User: An aspartate on a helix sits at the centre of this site on a YlxR family protein from a Thermoleophilaceae bacterium. How does the nanobody meet it?

Target: MGLGGGPDAIATPTRLCLGCRRPLPKSELLRLVAGDGEIAVDPAARRPGRGAYLCRRPECLGEAVRRRAFARALRAPVNIPEKTLDWIGQWQRSAYTR

Starting nanobody: QVQLVESGGGSVQAGGSLRLSCAASGYTSNILTMAWFRQAPGKGDERVAVIYPSSGDTNYADSVKGRFTISQDNAKNTVYLQMNSLKPEDTALYYCASNVRIAPYLLQYNWGQGTQVTVSS

Here is the predicted structure of the unmutated complex.
């Protein structure tokens, strides 16, 4: 659910997708964090530490990996466990069905 | 591509059991997860069970934990959902889904058409 605009609306915070580098509202992005040498999802944005953000475009995970963007953003290895990959794929599914 | 075909749905009285099957065909060697979802009228999708074929690990939604069991038969590329102690609230279209790794970091999500489960009092 995106935020609407109006004369008195407060601007929605944006972040860059690590893959495509487009600025998007935070509500349209998945937050990822590092923990114990692995990348984990943080969909509620509650976990402390540096965040990295991906949009729903399926190619953006691979683009971020190829550019070593996770290592820079999270100071973490690019080890992405199966559970994290599964969550990302499920989260992206609506964009991919086209 | 992976094609998914569900079967085993039907009508059952509360307290009863059903076993759903999901047959996967096509390019199945890179399946990351197989999962069962349900969609009841007026509600969004709920993932009720997931299995990771490589490790055999499973996970369940709280609403079905202890009553539903996901399992696999790798020889047939088939995943099952055993549903016990069924309640009217379990009435939904049940469909299986797969998350397939088509490149190291590129996933393709596939859905079956679903099989209806109806639980009456």
């Amino acid at each position: 659910m995106g935020l609407g605009g109006g004369p008195d609306a407060i601007a929605t915070p944006t972040r860059l997708c690590l893959g495509c580098r487009r600025p998007l509202p935070k509500s349209e992005l998945l937050r990822l964090v590092a923990g114990d040498g692995e990348i984990a999802v943080d969909p509620a944005a509650r976990r402390p530490g540096r965040g990295a953000y991906l949009c729903r475009r399926p190619e953006c995970l691979g683009e971020a990996v190829r550019r070593r963007a996770f290592a820079r953003a999270l100071r973490a290895p690019v080890n992405i466990p199966e559970k994290t990959l599964d969550w990302i794929g499920q989260w992206q599914r609506s964009a991919y069905t086209r | 591509q992976v094609q998914l075909v569900e079967s085993g749905g039907g009508s059952v009285q509360a307290g009863g059991s059903l076993r759903l099957s999901c047959a996967a065909s096509g390019y199945t060697s890179n399946i990351l997860t197989m999962a069962w979802f349900r969609q009841a009228p007026g509600k969004g999708d709920e993932r009720v069970a997931v299995i990771y074929p490589s490790s055999g690990d499973t996970n369940y939604a709280d609403s079905v934990k202890g009553r539903f069991t996901i399992s696999q038969d790798n020889a047939k590329n088939t995943v099952y959902l055993q549903m016990n102690s069924l309640k009217p609230e379990d009435t939904a279209l049940y469909y299986c889904a797969s998350n397939v790794r088509i490149a190291p970091y590129l996933l393709q999500y596939n859905w079956g058409q679903g099989t209806q489960v109806t639980v009456s009092s």

Model: All structures and binding effects here are computed, not measured. With each chain numbered sequentially, that aspartate is target D86. It forms a salt bridge with binder framework R47 and hydrogen bonds with binder T33, Y52 and N99. Each variant makes substitutions in the template, the best binder so far, and is compared with it.

User: In CDR3, L106 touches target P58, and Y109 target Q90 and R93. Is binding impaired by L106I with Y109F?

Model: Yes, predicted binding is greatly impaired. No reliable pose emerges, so contacts cannot explain why.

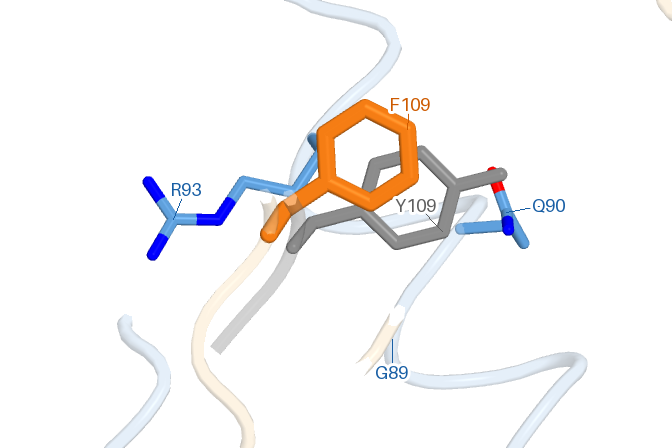
Y109F, with the old side chain gray, the new orange, and target G89, Q90 and R93 blue. Each close-up shows one of several predicted models, with close polar atoms joined by dashes; some don't hold up in repeat predictions, and the text doesn't count them.

User: In CDR2, Y52 lies against target E82, K83 and D86, while P53 has no steady contact. Tighter or looser after Y52F and P53T?

Model: Tighter, by prediction, and this becomes the template. F52 keeps the packing without the hydrogen bond, T53 stays uninvolved, and binder S54 loses its bond to target E82. The ring may matter more than its hydroxyl, but the contacts leave the gain unexplained.

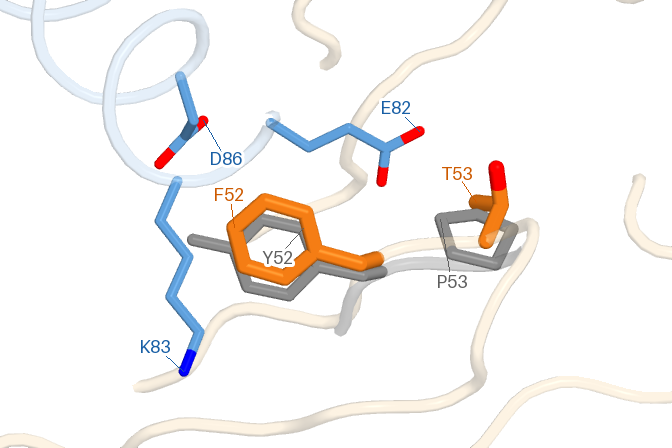
Y52F and P53T with target E82, K83 and D86.

User: CDR1's L32 touches target E82, L85 and D86, and CDR3's N99 bonds to that aspartate. Is it true that L32F with N99D leaves binding unaffected?

Model: No, modelled binding rises, and both carry forward. F32 covers the same residues, perhaps more fully. D99 forms a salt bridge with target R93, which may offset its nearness to negative D86. Binder S55 now bonds to target E82, binder D57 approaches that like charge, and binder T33 and F37 lose contacts.

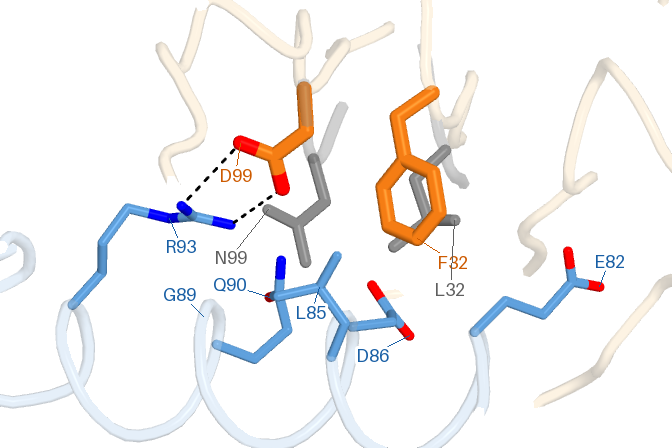
L32F and N99D with target E82, L85, D86 and R93.

User: CDR3's Y105 rests on target L61, V65 and I80, and L106 on target P58. Assume Y105A and L106F are introduced. Is binding predicted to drop?

Model: Yes, sharply, with no dependable pose. Alanine plausibly leaves that hydrophobic patch uncovered, though L106F may contribute.

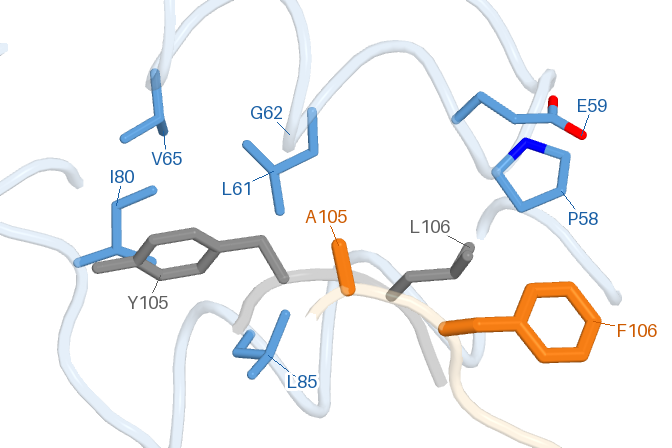
Y105A and L106F laid onto the template's pose, with target P58, L61, V65 and I80.

User: F52 touches target E82, K83 and D86, and D99 pairs with target R93. Does F52L with D99Y raise, lower or preserve binding?

Model: It lowers predicted binding greatly, and the binder's placement becomes uncertain. Losing the ring at 52 or crowding position 99 could be responsible.

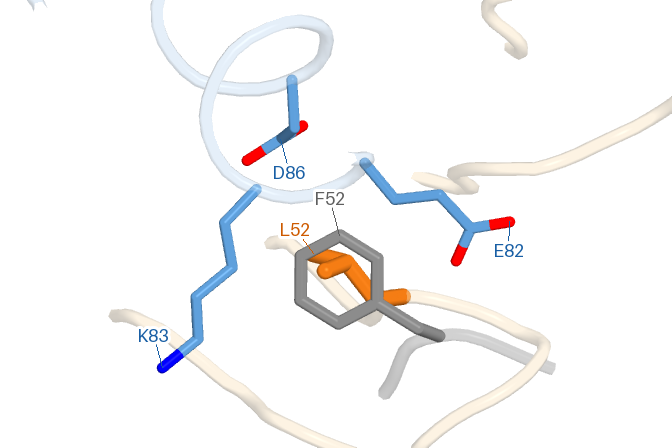
F52L with target E82, K83 and D86.

User: Tell me if F52Y with D99M, at those same contacts, compromises binding.

Model: Yes, computed binding is badly compromised. Y52 regains its hydrogen bond to target D86, while M99 touches target G89 and loses the salt bridge. The restored bond may not repay burying a hydroxyl, and methionine may suit these polar surroundings poorly.

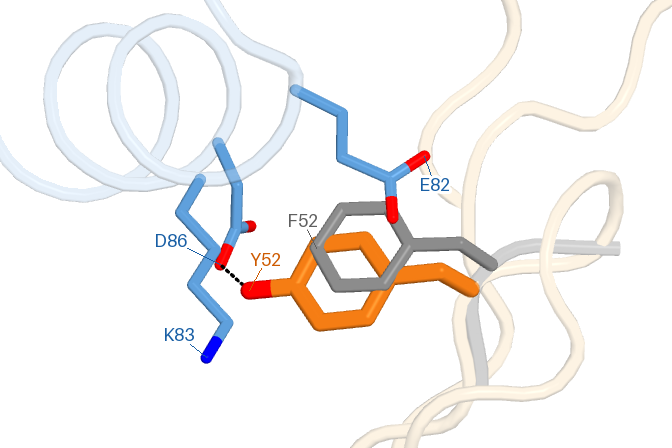
F52Y with target E82, K83 and D86.

User: F32 covers target E82, L85 and D86. Is binding impaired by F32L plus D99L, which replaces target R93's partner?

Model: Yes, severely in the prediction. L32 touches the same residues, L99 meets target D86 and G89, and binder S55 loses its bond. Leucine probably fills less space at 32 and offers the aspartate no polar partner at 99.

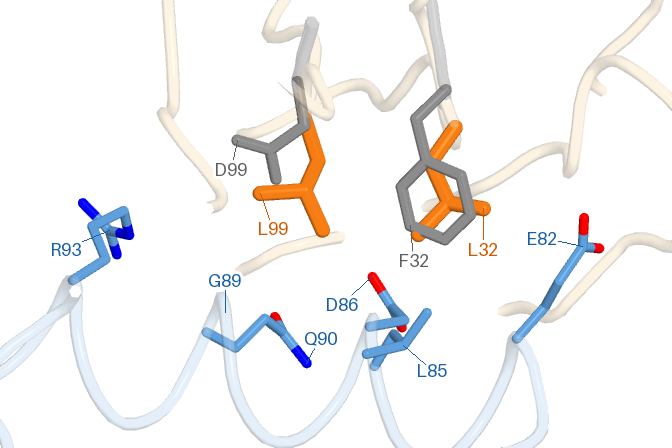
F32L and D99L with target E82, L85, D86 and G89.

User: CDR2's D57 sits near target E82, and D99 near target D86 and R93. Tighter or looser after D57N and D99N?

Model: Looser, as modelled. N57 hydrogen-bonds to target E82, but N99 holds no lasting contact. Relieving repulsion apparently fails to make up for the lost salt bridge here.

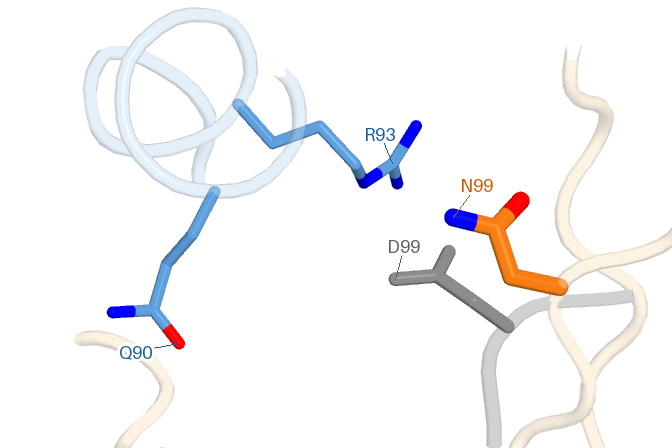
D99N with target Q90 and R93.

User: CDR2's S55 bonds to target E82, and Y105 covers the hydrophobic patch. Is it true that S55H with Y105K leaves binding unaffected?

Model: No, predicted binding falls steeply. H55 only grazes target E82, K105 keeps target V65 and I80 but loses L61, and binder L106 moves from target P58 to E59. A charged chain seems a poor replacement for the ring, and the missing hydrogen bond may add to the cost.

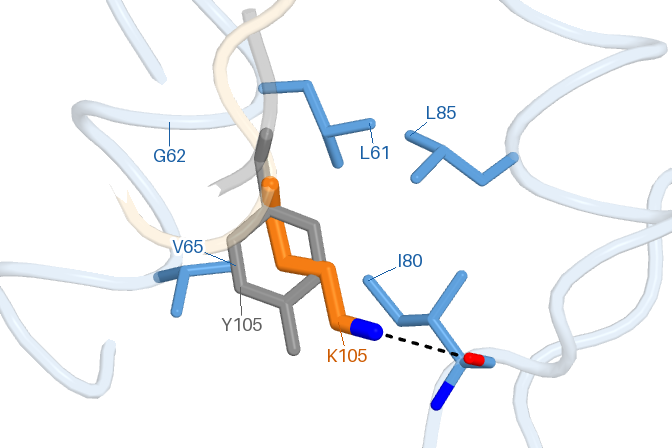
Y105K with target L61, V65 and I80.

User: Assume N59S, at a CDR2 position without steady contact, accompanies Y105S on that patch. Is binding predicted to drop?

Model: Yes, by a lot, and no trustworthy pose remains. Serine is probably too small and polar to cover the patch.

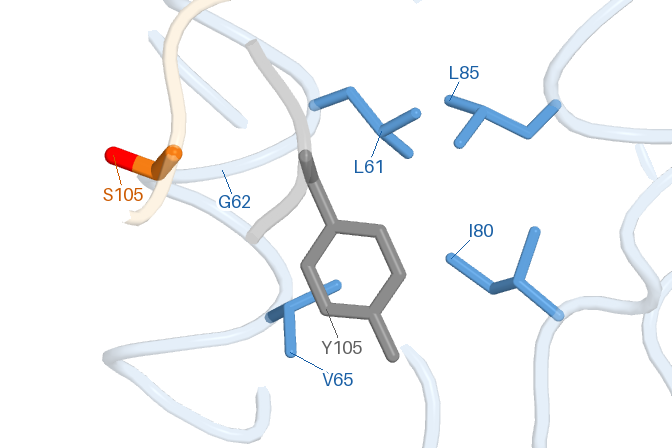
Y105S laid onto the template's pose, with target L61, V65 and I80.

User: F52 meets target E82, K83 and D86, while CDR3's P104 brushes target L85. Does F52L with P104K raise, lower or preserve binding?

Model: It lowers expected binding. K104 still only brushes the target, L52 no longer reaches target D86, and binder S55 loses its bond. Leucine may span this helix surface less well than a flat ring.

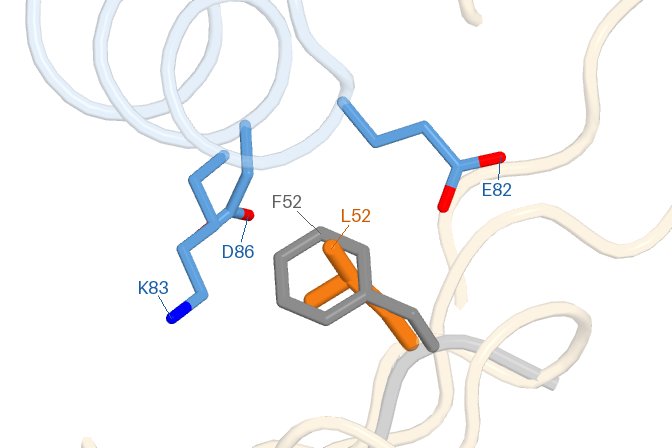
F52L with target E82, K83 and D86.

User: D99 pairs with target R93, and CDR3's R101 grazes target L85. Tell me if D99Q with R101K compromises binding.

Model: Yes, predicted binding weakens. Q99 hardly reaches target D86 and Q90, and K101 stays marginal. Binder D45 and W111 pick up target R93, so the loss is not clearly explained, though glutamine may be too long.

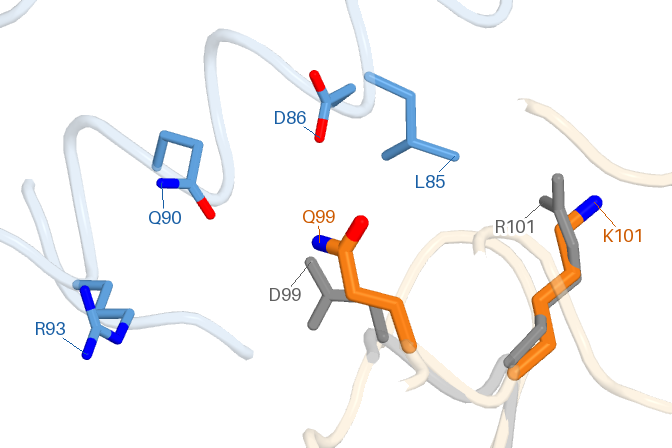
D99Q and R101K with target L85, D86, Q90 and R93.

User: F32 and F52 both lie against target E82 and D86. Is binding impaired by F32N with F52W?

Model: Yes, heavily, according to the prediction, which finds no convincing pose. Asparagine may give up hydrophobic packing, or tryptophan may be too large.

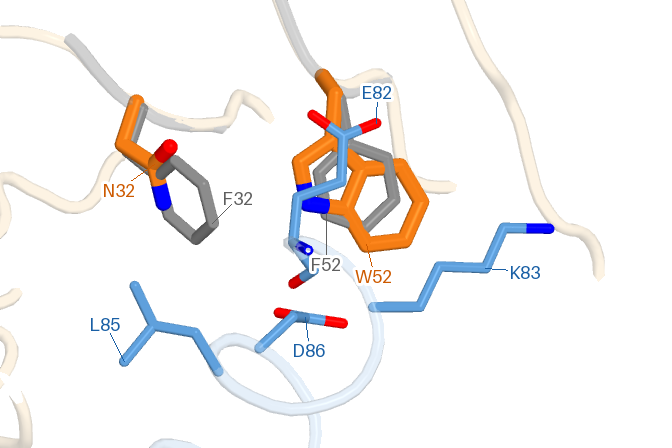
F32N and F52W laid onto the template's pose, with target E82, K83, L85 and D86.

User: D99 and Y109 both contact target R93. Tighter or looser after D99W and Y109F?

Model: Much looser, as computed, with the pose unresolved. Bulk at 99 and the missing hydroxyl at 109 are both plausible causes.

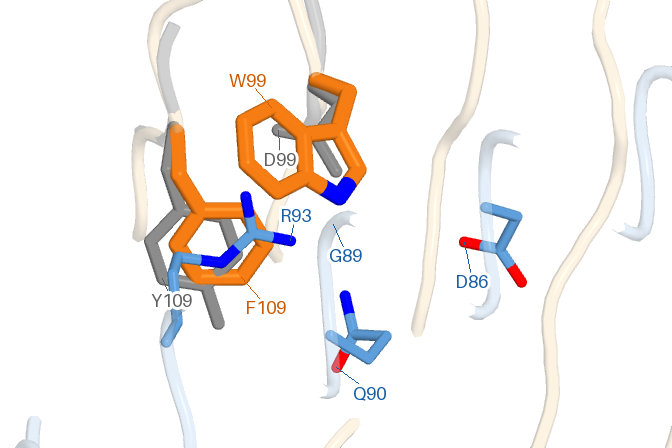
D99W and Y109F laid onto the template's pose, with target D86, G89, Q90 and R93.

User: D99 lies near target D86 and R93, and R101 skims target L85. Is it true that D99S with R101L leaves binding unaffected?

Model: No, predicted binding rises, making this the template. S99 has no stable contact and L101 still only skims, but binder Y109 now hydrogen-bonds to the backbone of target G89, and binder W111 rests against target R93. A small neutral serine may remove repulsion and let its neighbours settle, although R101L could share the credit.

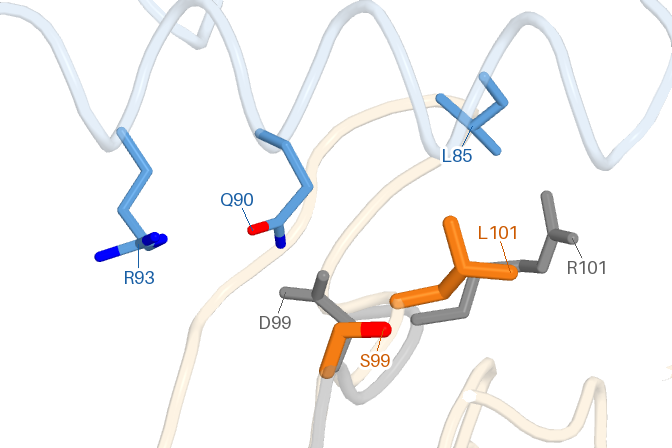
D99S and R101L with target L85, Q90 and R93.

User: F32 and CDR3's L107 both touch target L85. Assume F32I and L107P are introduced. Is binding predicted to drop?

Model: Yes, drastically, and the binder cannot be placed reliably. Proline may distort the loop, and isoleucine may cover less than the ring.

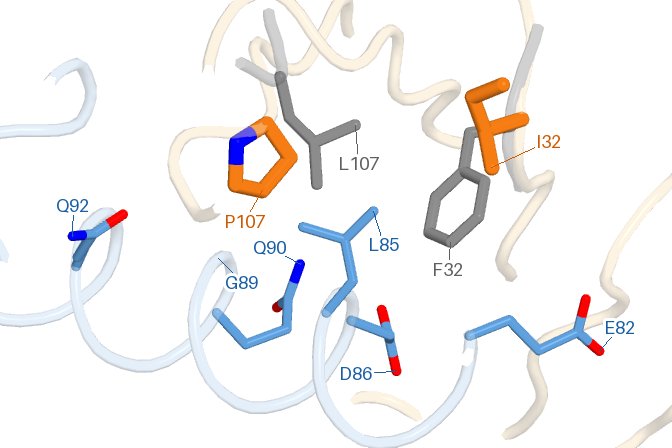
F32I and L107P laid onto the template's pose, with target E82, L85, D86 and G89.

User: F32 contacts target E82, L85 and D86, while CDR3's Q108 has no steady partner. Does F32L with Q108K raise, lower or preserve binding?

Model: It lowers modelled binding greatly. K108 remains unengaged, L32 loses target D86, the pose shifts, and binder S55 and Y109 lose their hydrogen bonds. The ring may help seat the binder, though the added charge could also matter.

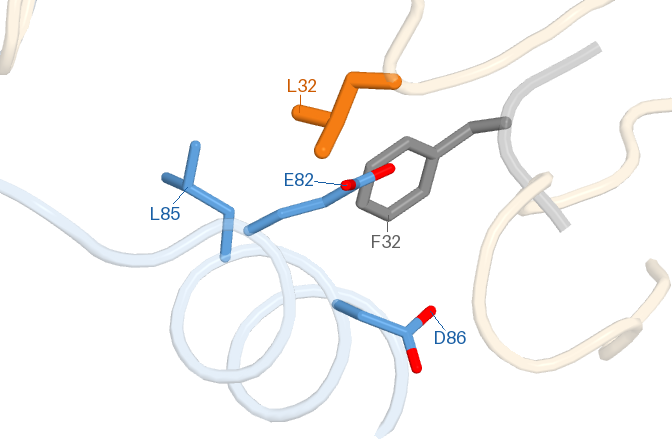
F32L with target E82, L85 and D86.

User: Which design comes out best?

Model: The template carrying L32F, Y52F, P53T, N99S and R101L. Its predicted binding is far better than the start's, with moderate confidence in the interface.

Final sequence: QVQLVESGGGSVQAGGSLRLSCAASGYTSNIFTMAWFRQAPGKGDERVAVIFTSSGDTNYADSVKGRFTISQDNAKNTVYLQMNSLKPEDTALYYCASSVLIAPYLLQYNWGQGTQVTVSS

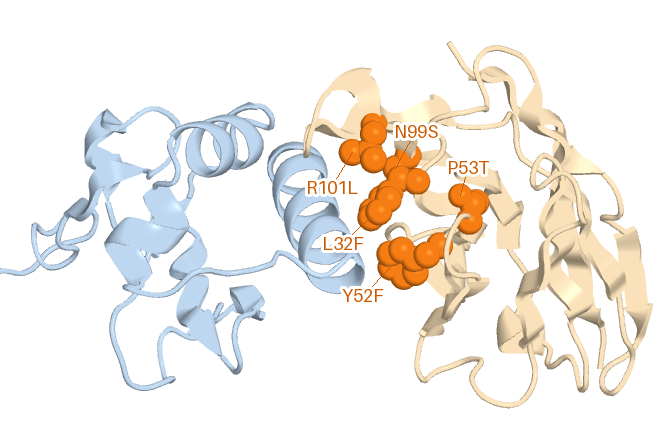
The final complex, with the target pale blue, the binder pale orange, and side chains that differ from the start as orange spheres.

User: What does this target want from a binder?

Model: Substitutions come in pairs here, so individual preferences are inferences. The predictions favor phenylalanine at binder positions 32 and 52, against the target helix from E82 to D86, and tyrosine at 105 over target L61, V65, I80 and L85. Binder L106 and L107 add hydrophobic contact with target P58 and L85.

Around that packing, the favored design pairs binder R47 with target D86, binder S55 with target E82, and binder Y109 with the backbone of target G89, while binder F37, Y109 and W111 lie against target R93. Position 99 does best small and polar, as serine alongside L101, and need not form a salt bridge.

The predictions argue against long or hydrophobic side chains at 99, removing the rings at 32, 52 or 105, and, more tentatively, proline at 107 or losing the hydroxyl at 109.